# Shaping a minibinder against a Stigmatella polyketide cyclase family protein

The target was a Stigmatella protein of the polyketide cyclase / dehydrase and lipid transport family.

Target sequence: MKVVTSARIHIHRPPEQVYDFVTSEEAPAKTFEGTGRIPGVVRTEVVGGGPLREGATCRVHGTDGSVMERLITVLDRPKRHEYQLASGFKKPLSWLLRSGHGVWTFTPGPQGGTDVEWVYVFELTTPLVYPVVSALIRGSFHQSMVRCLARTQECLAAPSASAPAS

Starting 72-residue binder: DELVKTINDIIEVLEMLIADEKKPKVKKMLEDYVNLLKEVLADPEKYKSFREGILYNKFYNKYSLGGNKVDF

This is the structural model for those sequences.
């Protein structure tokens, strides 16, 4: 059984620029602040170092002290990025969620810029948790996604496109 | 049995989440679900109805929850 949520935004930058920021090591910490029981991101890192690539594992350090591992499954620059949250759920989330899958798409806007869509798909441990997970994912988690996209737009609106280090 | 154990585990998680929930509508829904599950554990007829999906689907529809229907 799955719970799906998504958010969209238009960003006034070319898809390549938006894609490169979103997939950068710095972006999650700058843009994902969390909401309620959803932790924000403190930092991310590629396991073993090196550039982001398909098959790489990234560690995501949350504001609650959690460490989530994301398996990077798709890097189709500048169109699509996918990853799987394979492990690292802590109680109580580990009792609720079996897995999570994130999908970013970047589509050139009809009048320039980029239409960004961000989709999450969560698999539940049992159907019995559906009311709980639905409220959490479609409530607080969705709000975190919306705020993250808004923050991403702000970062990319700055002159010099938030120098690669930001 | 397994369903009873699962229901008790879910009640424990729900009570943790209710304690921290700030949004009144979400808190109310979670509280109503805890109460439903407690009634299911206390009443053999409600347990049967819940196991058959009837009582669960009534709760699901009352709160307009998205997603697939559930068979237990």
């Amino acid at each position: 059984m799955k719970v799906v949520t998504s958010a969209r935004i238009h960003i006034h930058r070319p898809p390549e620029q938006v894609y490169d920021f979103v997939t950068s090591e710095e972006a999650p910490a700058k843009t994902f602040e969390g909401t309620g029981r959803i932790p924000g991101v403190v930092r991310t890192e590629v396991v073993g170092g090196g550039p982001l690539r398909e098959g790489a594992t990234c560690r995501v350090h949350g504001t609650d002290g959690s460490v989530m591992e994301r398996l990077i499954t798709v890097l189709d620059r500048p169109k699509r990025h996918e990853y799987q949250l394979a492990s690292g759920f802590k109680k109580p989330l580990s009792w609720l969620l079996r897995s999570g899958h994130g999908v970013w798409t970047f589509t050139p806007g009809p009048q320039g810029g980029t239409d960004v869509e961000w989709v999450y798909v969560f698999e539940l441990t049992t159907p019995l948790v559906y009311p709980v997970v639905s409220a959490l994912i479609r409530g607080s988690f969705h709000q975190s996604m919306v705020r993250c996209l808004a923050r991403t737009q702000e970062c990319l609106a700055a002159p010099s496109a938030s120098a690669p280090a930001s | 049995d397994e369903l009873v154990k699962t229901i008790n585990d879910i009640i424990e998680v729900l009570e943790m989440l209710i304690a921290d929930e700030k949004k009144p509508k979400v808190k109310k829904m979670l509280e109503d679900y805890v109460n439903l599950l407690k009634e299911v554990l206390a009443d053999p007829e409600k347990y049967k109805s819940f196991r058959e999906g009837i009582l669960y689907n009534k709760f699901y529809n009352k709160y307009s929850l998205g997603g697939n229907k559930v068979d237990f």

The site on the target was largely hydrophobic and centred on two helical stretches. One carried Pro92, Trp95 and Leu96, the other ran from Pro127 to Gly139, and a nearby loop supplied Arg37. The binder's first helix touched both stretches and formed a salt bridge from its Asp20 to target Arg37, while its other helices gathered around target Pro127 to Pro131.

All structures and binding effects here were computed, not measured, and may be mistaken. Each variant was made from the best design so far, and every change refers to a binder residue.

## Around target Pro127 to Val132

The first variant combined Y56F in helix 4 with L65A in the following loop, and came out level with the start in the prediction. Phe56 traded a hydrogen bond to the target's Pro127 backbone for nonpolar contact with Pro127, Leu128 and Pro131, while Ala65 lost the leucine's hold on target Tyr130 and Pro131. The binder also shifted, bringing its Phe72 against target Ser134. Neither change was kept.

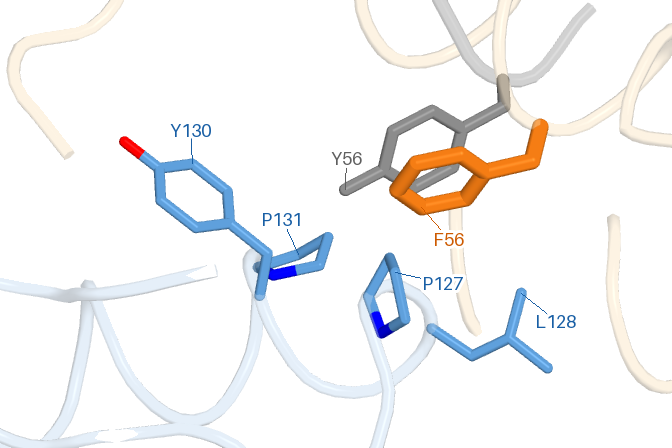
Y56F beside target Pro127, Leu128, Tyr130 and Pro131, with the old side chain gray, the new one orange and target residues blue. In every panel, a dashed line is a polar contact in that particular model; only those that persist from model to model count as bonds in the text.

I10W in helix 1 with F59I in helix 4 was predicted to weaken binding. Ile10 had rested on target Leu128 and Val129, and Phe59 on target Pro131. The variant could not be placed reliably, so crowding by the bulky tryptophan was only one possible cause.

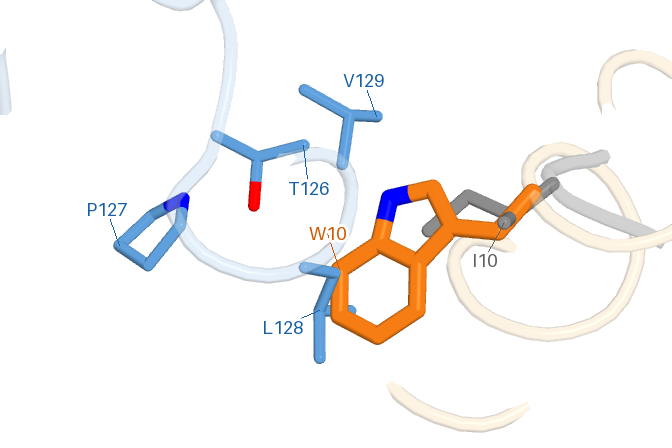
I10W laid onto the earlier design's pose, with target Thr126, Pro127, Leu128 and Val129.

Pairing L14A in helix 1 with Y56F put the design far ahead in the prediction. Ala14 only grazed target Val132, which the leucine had pressed against, and binder Val26 gained contact with target Ala135. Phe56 again exchanged its hydrogen bond for nonpolar packing. A smaller residue at 14 may have let the helices settle better, although neither change was tested alone. Both were carried forward.

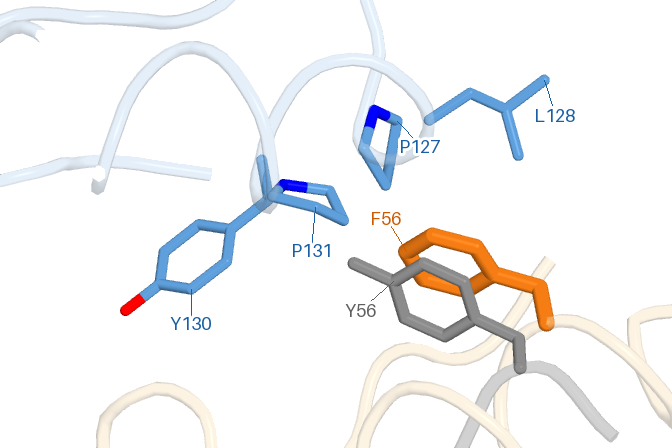
Y56F with target Pro127, Leu128, Tyr130 and Pro131.

## The flanks at target Arg37 and Tyr130

M16D in helix 1 with L65F left predicted binding about the same, and was not kept. Met16 had touched target Pro92 and made a backbone hydrogen bond to target Arg37, whereas Asp16 formed a salt bridge with that arginine. Phe65 lost the leucine's contacts, and target Trp95 exchanged binder Glu12 for Ile10 as a neighbour. Gains and losses may have cancelled.

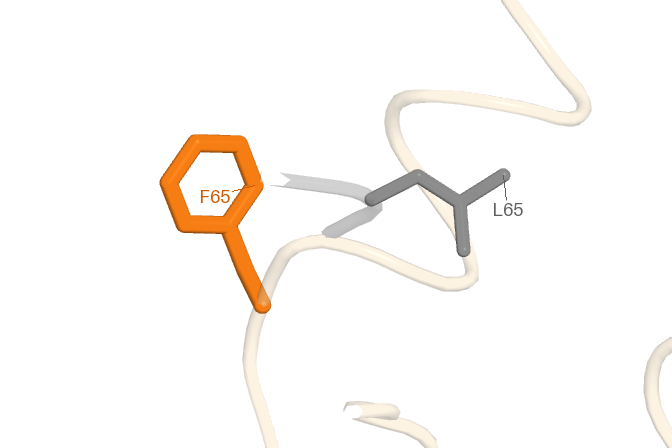
L65F, with the old binder laid onto the new pose and no target residue close enough to draw.

## The centre, from target Leu128 to Leu136

With L30F in helix 2 and F72D at the binder's tail, the design fell far behind in the prediction. Leu30 had fitted against target Val132 and Ala135, and Phe72 against target Leu128. No dependable arrangement emerged for the variant. An oversized ring at 30 or a charge beside a hydrophobic surface could have been responsible.

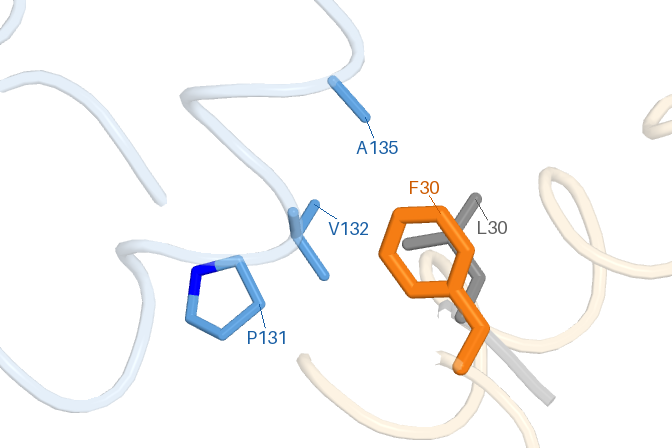
L30F with target Pro131, Val132 and Ala135.

The variant carrying L17M in helix 1 and Y33W in helix 2 was predicted to bind much more weakly. Met17 retained target Val132 and Leu136 and added Ala135, though binder Val13 slipped off Val132. Trp33 still met target Pro131 and lay against Leu128, but lacked the tyrosine's hydrogen bond to the Leu128 backbone. Such bonds depend on precise geometry, so this loss plausibly contributed.

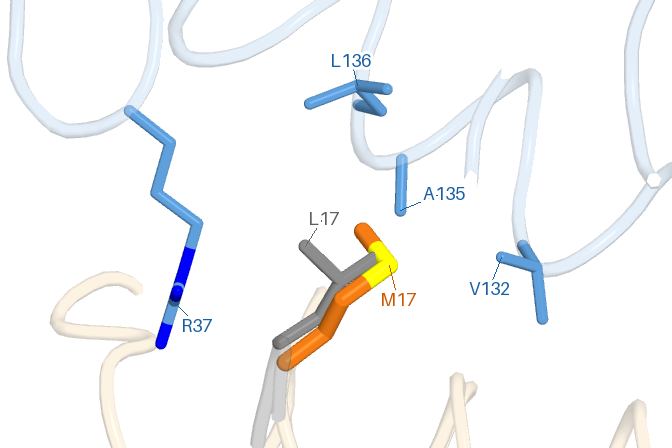
L17M with target Arg37, Val132, Ala135 and Leu136.

F50Y in helix 3 together with F59V was predicted to weaken binding greatly. Tyr50 left target Leu128, which binder Leu55 now touched, and the short Val59 scarcely reached target Pro131. Binder Leu65 also lost target Tyr130. An added hydroxyl at one position and a missing ring at the other probably left this hydrophobic ridge less well covered.

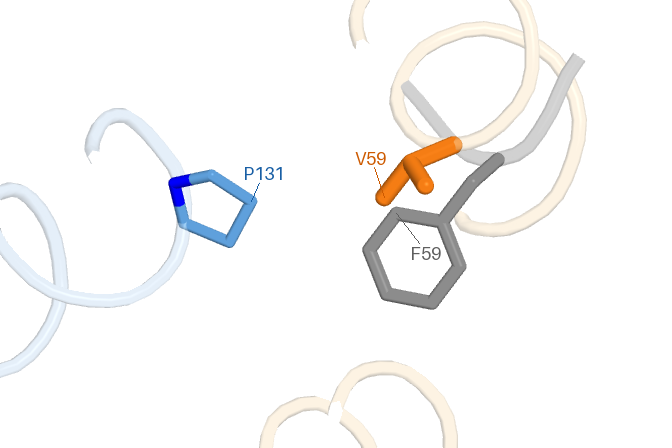
F59V with target Pro131.

## Beside target Trp95 and Tyr130

E12I in helix 1 and S64F at the end of helix 4 were together predicted to strengthen binding. Ile12 only brushed target Trp95, where the glutamate had lain. Ser64 had made no lasting contact, but Phe64 reached target Tyr130, Pro131 and Ser134, taking over from binder Leu65. Aromatic rings sit well against tyrosine and proline, which offered a likely explanation. Both changes were kept.

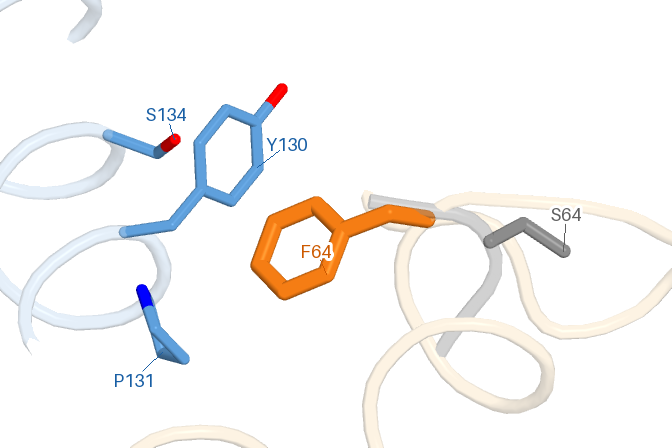
S64F with target Tyr130, Pro131 and Ser134.

The loop changes E21Q and L65A made no appreciable difference to the prediction and were set aside. Neither position held a steady contact with the target before or after, which fitted the idea that Leu65 was dispensable beside Phe64.

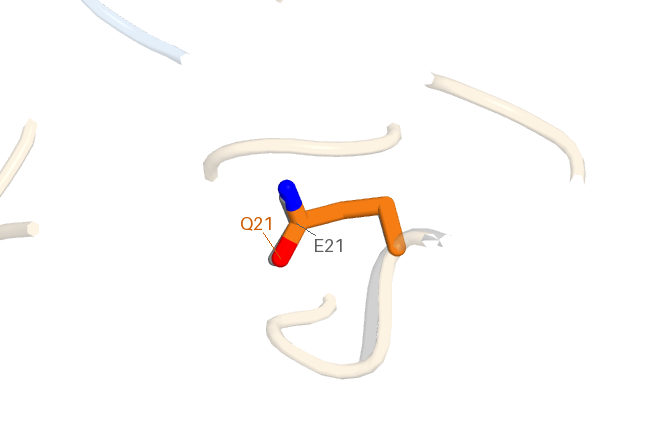
E21Q, with no target residue close enough to draw.

L3Y, early in helix 1, combined with F64L came out behind in the prediction. Tyr3 met target Leu128 more fully and binder Ile12 engaged target Trp95, but Leu64 fell short of target Ser134. Binder Leu17, Val26 and Tyr60 also parted from target Val132, Ala135 and Met1, respectively. These scattered losses apparently outweighed the gains.

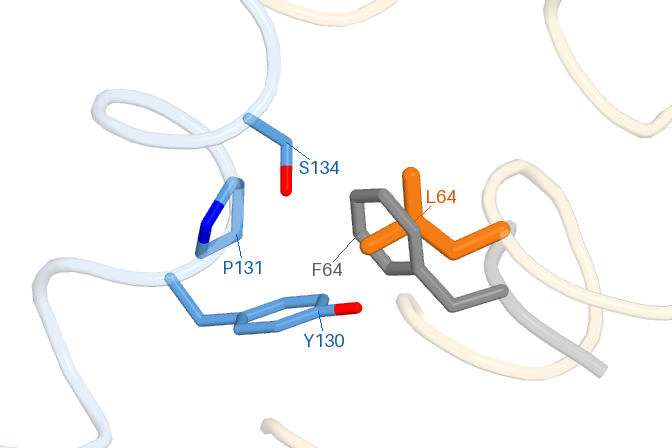
F64L with target Tyr130, Pro131 and Ser134.

## Binder helix 1 and its neighbours

A variant with D9R and L17Y, both in helix 1, was predicted to bind more tightly. Arg9 lay against target Trp95 as the aspartate had, and its long, positively charged side chain may have suited the aromatic ring better. Tyr17 kept target Val132 and Leu136 and extended to target Arg37. Binder Ile12 and Met16 gained target Trp95 and Pro92, respectively, while binder Val13 lost target Val132. This became the best design so far.

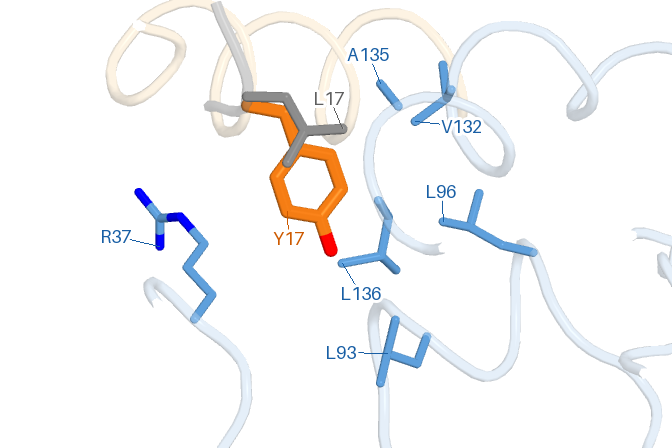
L17Y with target Arg37, Leu93, Leu96, Val132, Ala135 and Leu136.

M16E with the reversal F56Y came out about even in the prediction and was not adopted. Glu16 gave up the methionine's contact with target Arg37 and hardly reached Pro92. Tyr56 recovered the hydrogen bond to target Pro127 while still covering Leu128 and Pro131, suggesting that either ring could serve here.

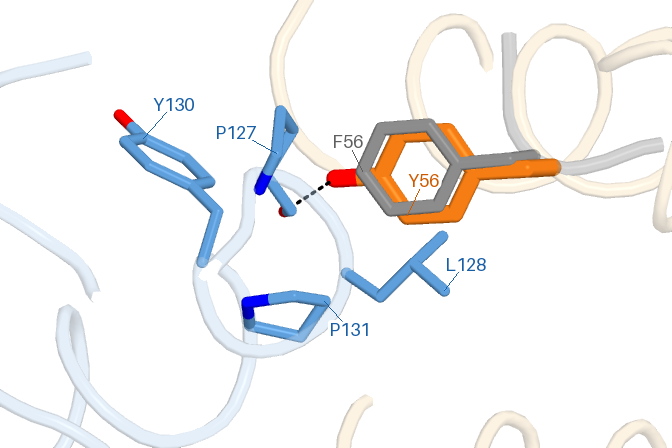
F56Y with target Pro127, Leu128, Tyr130 and Pro131.

Combining I10M with F64I sent the design far behind in the prediction. Met10 kept target Val129 but left Leu128 for Trp95 and Leu96, and Ile64 held none of the phenylalanine's contacts. Binder Thr6, Glu52 and Leu55 moved onto target Leu128, while binder Phe56 lost both that residue and target Pro131. The pair seemed to disturb the fit well beyond the changed positions.

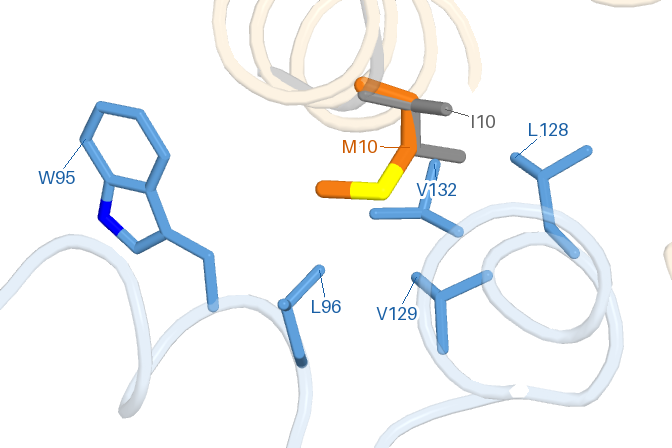
I10M with target Trp95, Leu96, Leu128, Val129 and Val132.

The reversal Y17L, with G66N in the tail loop, left predicted binding essentially unchanged. Leu17 retained target Val132 and Leu136 but not Arg37, and position 66 stayed clear of the target. Binder Val13 regained target Val132, and binder Met16 swapped target Pro92 for a backbone hydrogen bond to Arg37, perhaps compensating. The best design so far stood.

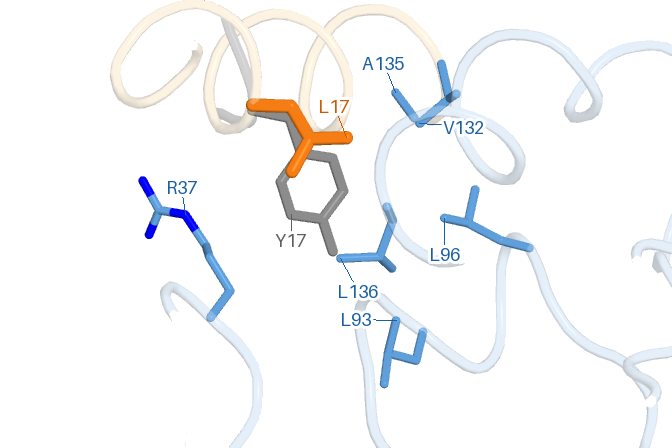
Y17L with target Arg37, Leu93, Leu96, Val132, Ala135 and Leu136.

When T6I in helix 1 accompanied Y17L, the prediction was again level, and neither was kept. Like the threonine, Ile6 only skimmed target Thr126 and Leu128, so its added hydrophobicity probably had little to cover. Contacts around Leu17 rearranged as before.

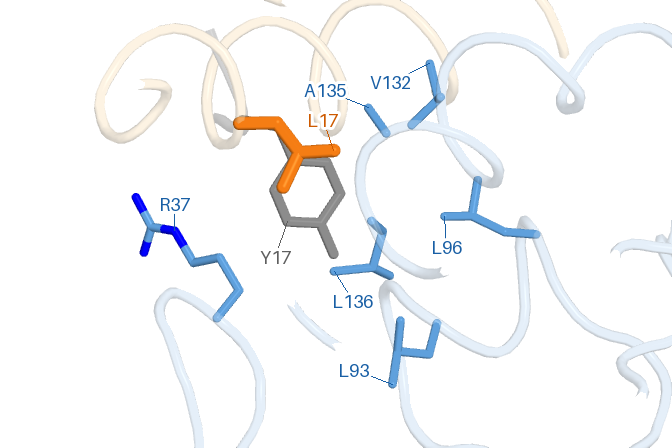
Y17L among target Arg37, Leu93, Leu96, Val132, Ala135 and Leu136.

L3F with Y17L was predicted to bind about as tightly as the best design so far, which stayed in place. Phe3 settled against target Leu128, previously just within the leucine's reach, while Leu17 let go of target Arg37 and binder Val26 lost target Ala135. As with Tyr3, extra contact here came without an overall gain.

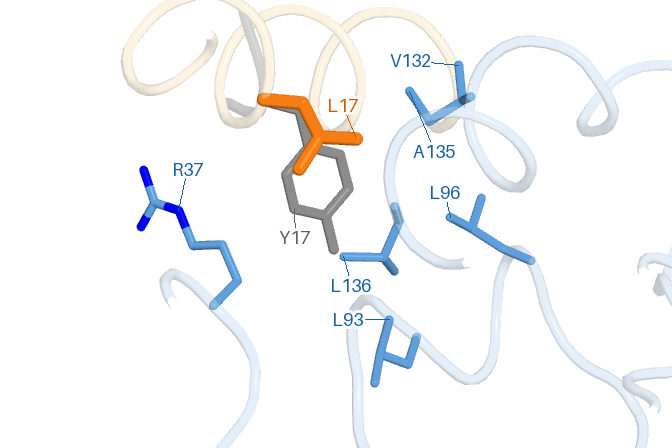
Y17L beside target Arg37, Leu93, Leu96, Val132, Ala135 and Leu136.

Y17L with P44K in helix 3 came out neither ahead nor behind in the prediction, and was not retained. Position 44 had no lasting target contact either way, and Leu17 again lacked the reach to target Arg37. The repeated tolerance of leucine hinted that Arg9 mattered more in the D9R and L17Y pair, although every reversal included another change.

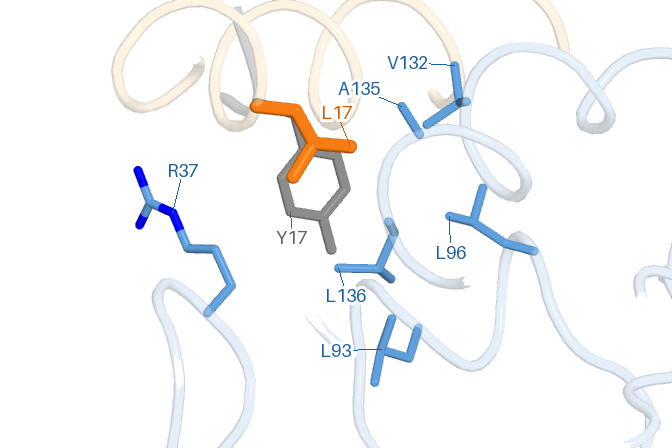
Y17L near target Arg37, Leu93, Leu96, Val132, Ala135 and Leu136.

## The whole interface

The best design overall carried D9R, E12I, L14A, L17Y, Y56F and S64F. It came out far ahead of the start in the prediction, with a confidently modelled interface.

Final sequence: DELVKTINRIIIVAEMYIADEKKPKVKKMLEDYVNLLKEVLADPEKYKSFREGILFNKFYNKYFLGGNKVDF

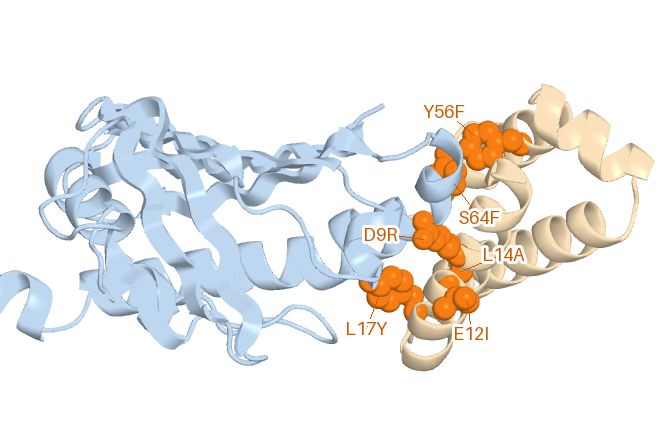
The final complex, with the target pale blue, the binder pale orange and side chains that differ from the start as orange spheres.

The predictions favored a binder that surrounded target Leu128, Tyr130 and Pro131 with aromatic rings: Phe50, Phe59, Phe64, either phenylalanine or tyrosine at 56, and Tyr33 with its hydrogen bond to the target backbone. Nearer target Val129, Val132 and Ala135, they favored the binder's aliphatic Ile10 and Leu30 alongside a small Ala14. The leading designs also placed binder Arg9 against target Trp95, and tyrosine or leucine at 17 against target Leu136. Binder Val13 and the Asp20 salt bridge were part of the final interface but were never varied.

The changes to avoid, each seen only as part of a pair, were larger rings at binder positions 10, 30 or 33, methionine at 10 or 17, aliphatic replacements at 59 or 64, and added polarity at 50 or 72. Rings at position 3 and changes away from the contact surface came with no predicted advantage.